# Side-chain choices in a minibinder for a helix-turn-helix regulator

Our target is a helix-turn-helix transcriptional regulator from the Terrabacteria group.

Target sequence: MESKLFGQCPYVTAQTVVQGKWAILILHDLSKEPVRFNTLLRILPSMTHATLARQLKQLQEYGLIVRKEYPQIPPKVEYSLSELGQEFLPTLDAFHQFGLKYMEYLNNQNPSRPDPAQSESEMQTNLH

Starting minibinder, 64 residues: SQMQKEVIAFIEAGFTAEEIAYLLIEIFSDLSNEELIDVLIDIYNAEDNESYKETIKQTIEVLQ

The predicted pose of the binder on its target:
Amino acid sequence: MESKLFGQCPYVTAQTVVQGKWAILILHDLSKEPVRFNTLLRILPSMTHATLARQLKQLQEYGLIVRKEYPQIPPKVEYSLSELGQEFLPTLDAFHQFGLKYMEYLNNQNPSRPDPAQSESEMQTNLH
Amino acid sequence: SQMQKEVIAFIEAGFTAEEIAYLLIEIFSDLSNEELIDVLIDIYNAEDNESYKETIKQTIEVLQ
């Protein structure tokens, strides 16, 4: 059923293309600069090479990222946002803003958490 | 070896030989294609699964 609404419902379509477990984090890291596979693997939480490769392949198949080979010795391969992937940037910022609000909610339930004011100062789009 | 574990994992994940070749270049970026091929030949000779052997052989062909 979900696949039947893909391309028919804007919410299902958007959800589908970013529903991969690491999709949001990958898109966030690629919003900063083009990166190599090993760089992504190093900065993402506990992930196998096969898992990262699958997530990148899915994002590439959805047209959200591009893989670029540089003709040099040794060969260099980088991943970056496509033009369509760059259209996701306002949505990514909204995800970040809500994430910070939810972190503040969690902190109010457990006062031993880090200061929400410090977390809010990191809400700027120039966080990592 | 680390490369052997990755190659088998990629095959089991359903990647094509061309995709595997490029992944190995990206992951083991300090190795030349010749060095990658040398290790892949060792993996091929150690592998018992005939379908996996065929994929490894094709991966070597892509790197050549």

The target's site spans helices (F37, N38, H49, A50, A53, R54, L56, K57), strands (R67, E69, V77, Y79) and loops (R36, P74, P75). All structures and binding changes here are computed, not measured. Each design mutates the best binder so far, which we call the reference.

## 1. A13I and E18R

What happens when we combine A13I in helix 1 with E18R in helix 2? Predicted affinity rises sharply. The starting binder cannot be reliably placed on the target, but now I13 rests against the target's A50 and R54, and R18 forms a salt bridge with its E69.

A larger hydrophobic side chain and the removal of a like charge near the target's E69 could both contribute, so neither mutation gets sole credit. Both are carried forward.

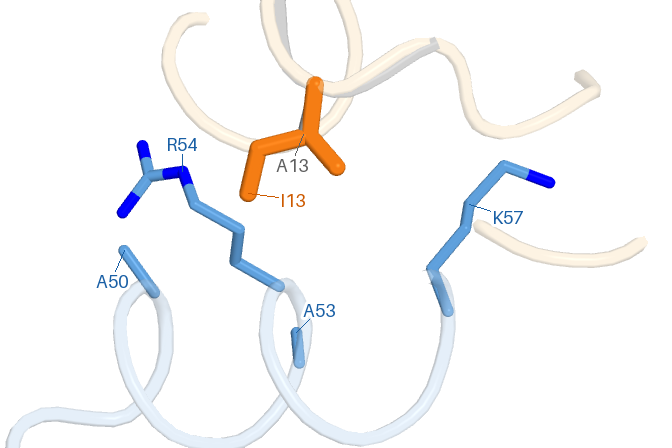
A13I near target A50, A53, R54 and K57, with the old binder laid onto the new pose, the old side chain gray, the new one orange and target residues blue. The close-ups each come from a single predicted structure, whose polar contacts are dashed; only those that persist from model to model count as bonds in the text.

## 2. Y22M

How does Y22M, in helix 2, compare? It comes out ahead in the prediction and joins the reference. Methionine meets the same target residues as tyrosine: E69, P75 and V77. A flexible, nonpolar chain may fit this patch more comfortably than a broad ring.

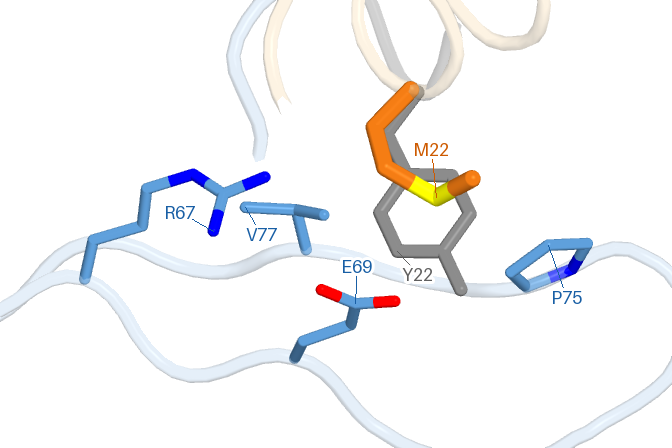
Y22M beside target R67, E69, P75 and V77.

## 3. I27V

What about I27V, one carbon smaller, farther along helix 2? It is expected to hurt badly, and I27 stays. Both side chains touch the target's F37 and H49, so the contacts alone do not explain the drop. Perhaps valine fills the space less completely.

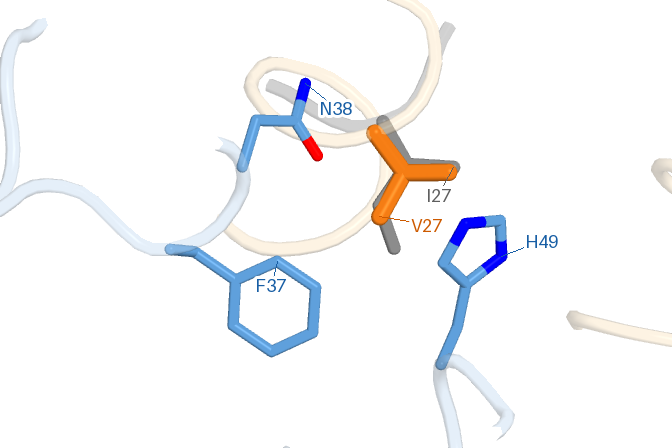
I27V with target F37, N38 and H49.

## 4. I13T

Where does I13T land? Far behind in the prediction, so we keep isoleucine. Threonine still reaches the target's R54 but loses its A50. Other contacts shift too: the binder's M22 leaves target V77, while its E26 gains a salt bridge to target R67. A shorter, more polar side chain probably covers this helical surface poorly.

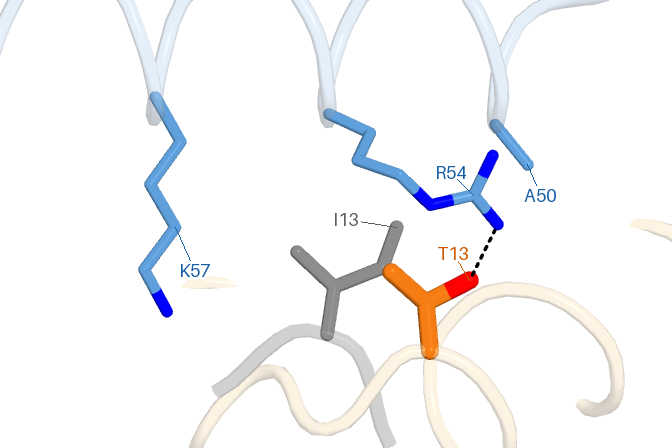
I13T near target A50, R54 and K57.

## 5. E26D

What does E26D do in helix 2? It is predicted to destabilize the complex greatly and is set aside. Glutamate lies against the target's R36, F37 and N38, forms a salt bridge with R36, and hydrogen-bonds to the backbone of N38.

Aspartate keeps the salt bridge and a bond from its own backbone to target N38, but loses the packing and the bond to the target's backbone. With charge unchanged, reach is the likely difference.

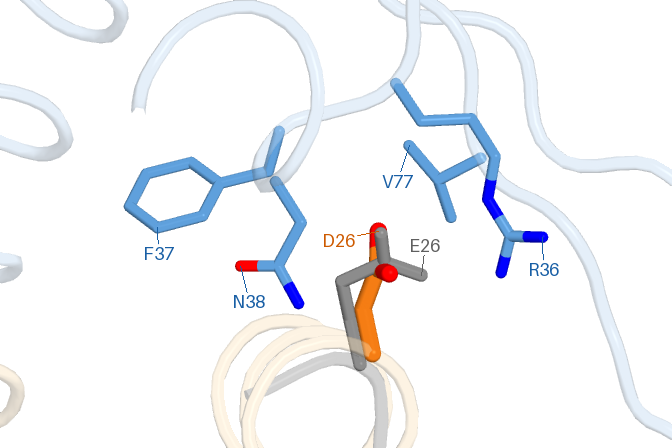
E26D among target R36, F37, N38 and V77.

## 6. N49D

And N49D, in a binder loop? It is predicted to be neutral, and the reference stands. Neither side chain makes lasting contact with the target, which plausibly explains why the added charge matters little.

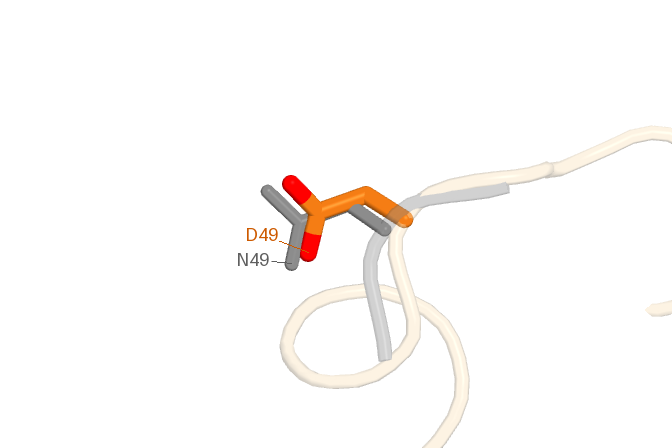
N49D, with no target residue near enough to draw.

## 7. I27T

How does position 27 respond to I27T? Predicted affinity falls steeply, so isoleucine remains. I27 sits against the target's F37 and H49, whereas the threonine design has no dependable binding geometry to inspect. Smaller size and a hydroxyl beside those rings may both be costs.

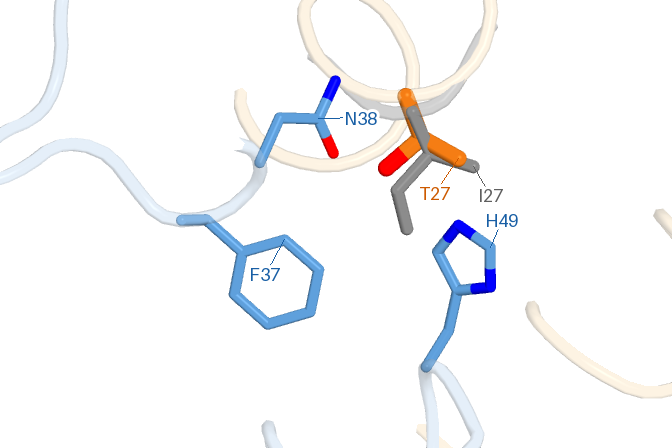
I27T with target F37, N38 and H49.

## 8. F15Y

What follows from F15Y, in the loop between helices 1 and 2? The mutation is predicted to be beneficial and enters the reference. Tyrosine preserves the ring's contacts with target A53 and K57 and adds a hydrogen bond to the backbone of A53, a likely source of the gain. Nearby, the binder's I13 trades target A50 for A53 and K57, so repacking may also contribute.

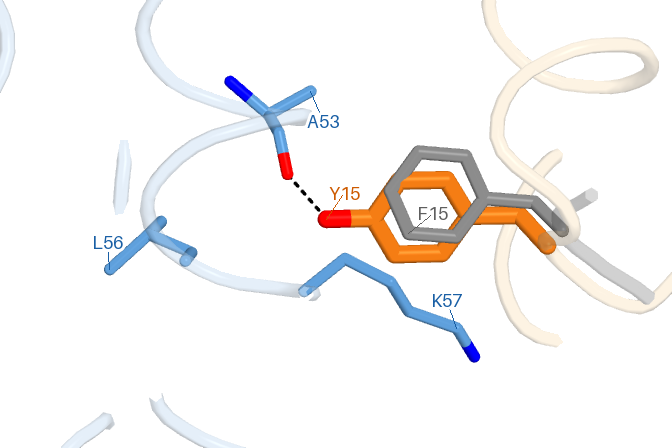
F15Y beside target A53, L56 and K57.

## 9. Y15W

What would you expect from the larger ring of Y15W? Predicted affinity is about level, and Y15 stays. Tryptophan also bonds to the backbone of target A53, and extends the packing from A53 and K57 to the target's L56 and Y79. The shared hydrogen bond may matter more than the extra surface.

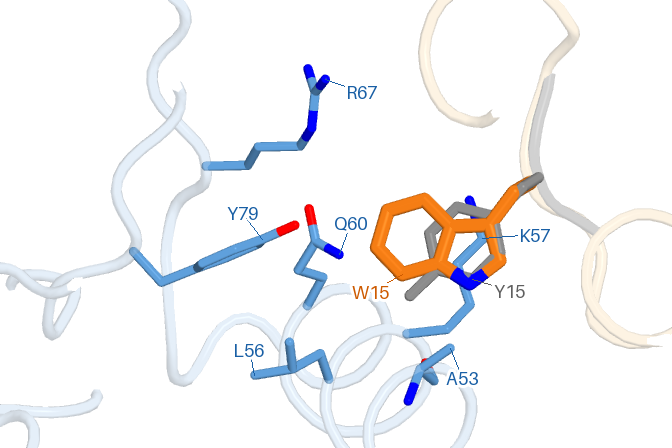
Y15W among target A53, L56, K57, Q60, R67 and Y79.

## 10. R18K

How does R18K, one positive residue for another, fare? It comes out behind in the prediction, so we retain arginine. Both form a salt bridge with the target's E69. Their geometry may differ, but the contacts leave the result unexplained.

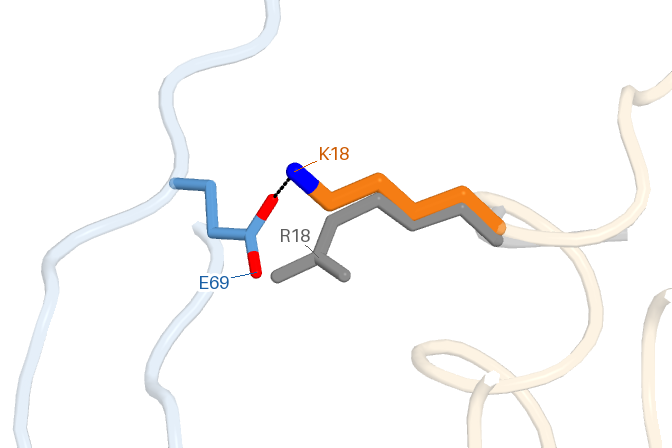
R18K opposite target E69.

## 11. E6D

What happens when E6D shortens an acid in helix 1? It is predicted to stabilize the complex and is carried forward. Either acid touches and hydrogen-bonds to the target's H49. Elsewhere, the binder's I25 gains contact with target P75, and its G14 loses a backbone hydrogen bond to target K57. No contact clearly accounts for the gain, though aspartate may give up less flexibility on binding.

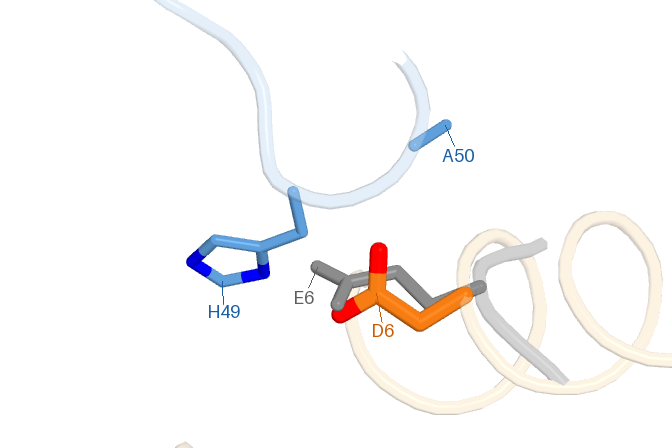
E6D near target H49 and A50.

## 12. D6T and E26Q

What about D6T together with E26Q? The pair is predicted to be strongly deleterious and is dropped. In the reference, D6 bonds to target H49, and E26 engages target R36 and N38. With both acids replaced, the binder's placement becomes uncertain. Glutamine cannot form the salt bridge, but we cannot separate that cost from the effect of D6T.

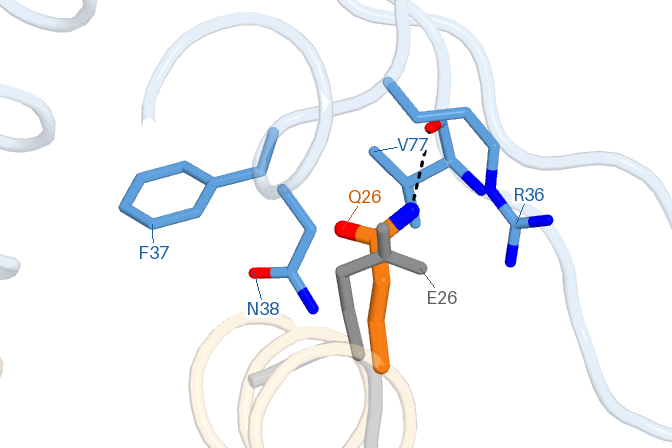
E26Q with target R36, F37, N38 and V77.

## 13. L23E

How does helix 2 take L23E? Predicted affinity falls a long way, and leucine stays. Packing against the target's F37 gives way to a salt bridge with its R67 and a hydrogen bond with its Y79. The binder's F10 and I27 also lose touch with target H49. The new polar bonds apparently cannot repay the lost packing and the cost of stripping water from a charge.

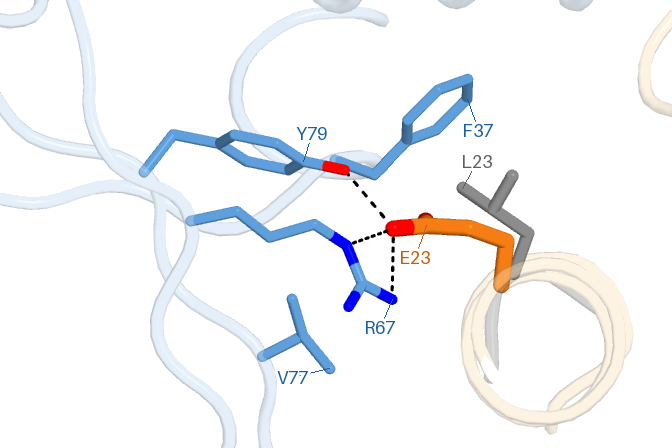
L23E among target F37, R67, V77 and Y79.

## 14. I27N

What does the amide of I27N bring? It is expected to hurt severely, leaving the reference unchanged. Asparagine still meets the target's F37 and H49, and adds a hydrogen bond to H49. However, the binder's D6 loses its own bond to that histidine, and its E26 loses the bond to the backbone of target N38. A polar group here seems to disturb its neighbors.

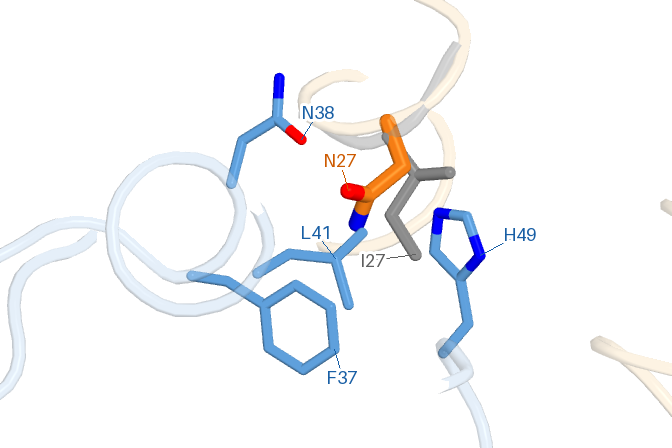
I27N beside target F37, N38, L41 and H49.

## 15. M22L

Where does M22L rank? About even in the prediction, so methionine remains. Leucine covers the same target residues, E69, P75 and V77, suggesting that either medium-sized nonpolar chain suits this patch.

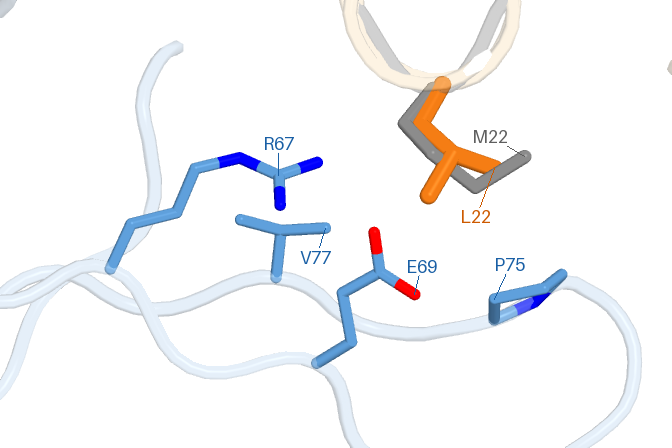
M22L near target R67, E69, P75 and V77.

## 16. R18N

What happens when R18N removes a positive charge? The change is predicted to be neutral, and R18 stays. A hydrogen bond to the target's E69 replaces the salt bridge. Since uncharged asparagine matches arginine while lysine trails, bonding geometry may count for more than charge.

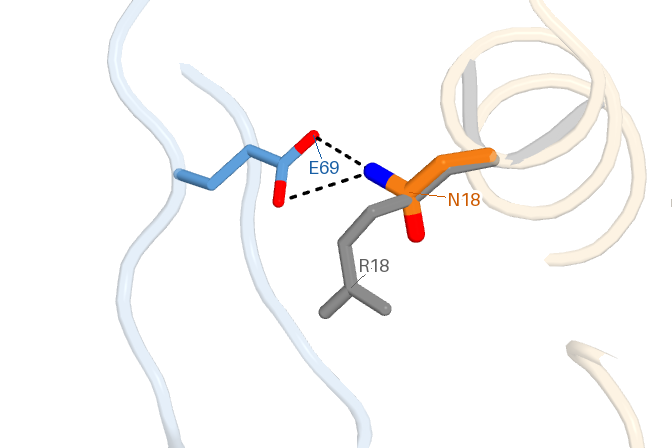
R18N opposite target E69.

## 17. I25M

And I25M, in helix 2? Predicted affinity hardly moves, so we keep I25. Both residues lean on the target's P75, a loop contact that seems to accept either hydrophobic shape.

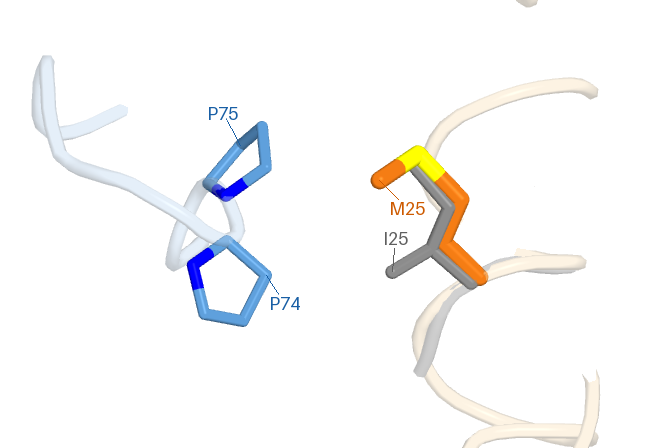
I25M beside target P74 and P75.

## 18. I13P

How does I13P compare with the reference? It is predicted to be deleterious and is not kept. Isoleucine spans the target's A53, R54 and K57, while proline reaches only K57. New contacts elsewhere, including binder A9 with target A50, apparently fail to compensate. Proline may also strain helix 1.

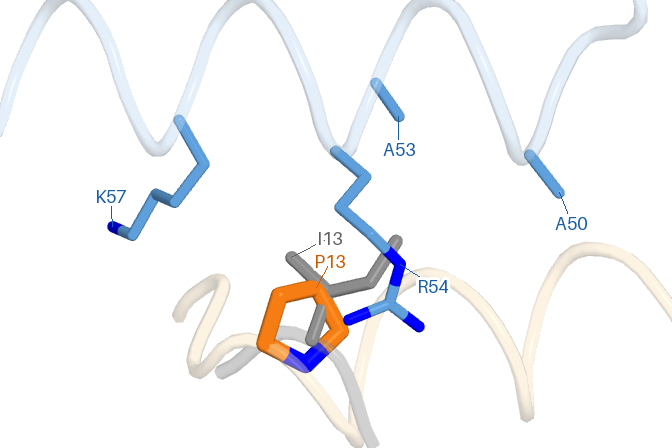
I13P near target A50, A53, R54 and K57.

## 19. I13V and E26D

What do I13V and E26D do together? They come out far behind in the prediction, and neither is kept. Valine holds on to target R54 and K57 but loses A53. Aspartate bonds to the backbone of target F37 and N38 but gives up the salt bridge with target R36. E26D alone carries a large predicted penalty in design 5, so it could explain this result, and valine's share is unknown.

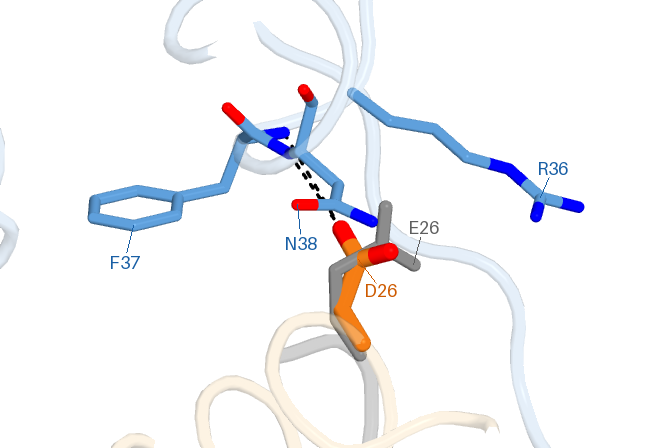
E26D with target R36, F37 and N38.

## What this target wants from a binder

The best overall is design 11, carrying E6D, A13I, F15Y, E18R and Y22M. It comes out far ahead of the start in the prediction, with a confidently modelled interface.

Final sequence: SQMQKDVIAFIEIGYTAREIAMLLIEIFSDLSNEELIDVLIDIYNAEDNESYKETIKQTIEVLQ

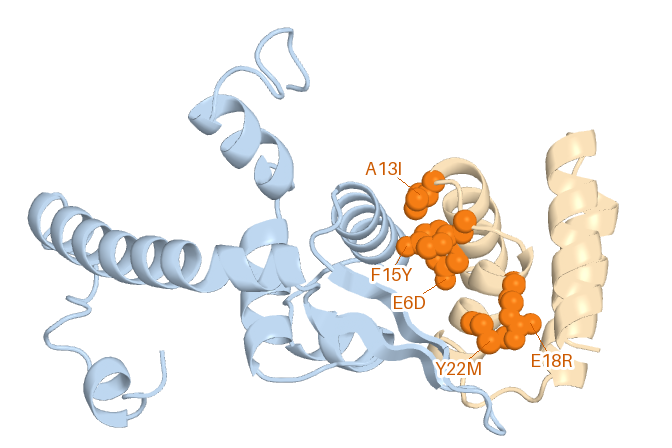
The final complex, with the target pale blue, the binder pale orange and side chains that differ from the start as orange spheres.

On binder helix 2, the predictions favor hydrophobic L23 and I27 against target F37, with I27 also meeting target H49. Alongside them, E26 supplies an acid long enough to engage both R36 and N38 of the target. Methionine or leucine serves at binder position 22, and isoleucine or methionine at 25. Arginine or asparagine at 18 bonds to target E69.

Along the target's helical surface from H49 to K57, the predictions favor aspartate at binder position 6, isoleucine at 13, and an aromatic hydrogen-bond donor at 15. The binder's F10 packing and its E19 salt bridge also engage this surface, though neither residue is varied.

The predictions disfavor smaller or polar residues at binder position 27, aspartate at 26, glutamate at 23, tyrosine at 22, lysine at 18, and threonine or proline at 13. They favor an added polar bond only where the surrounding packing and bonds largely survive.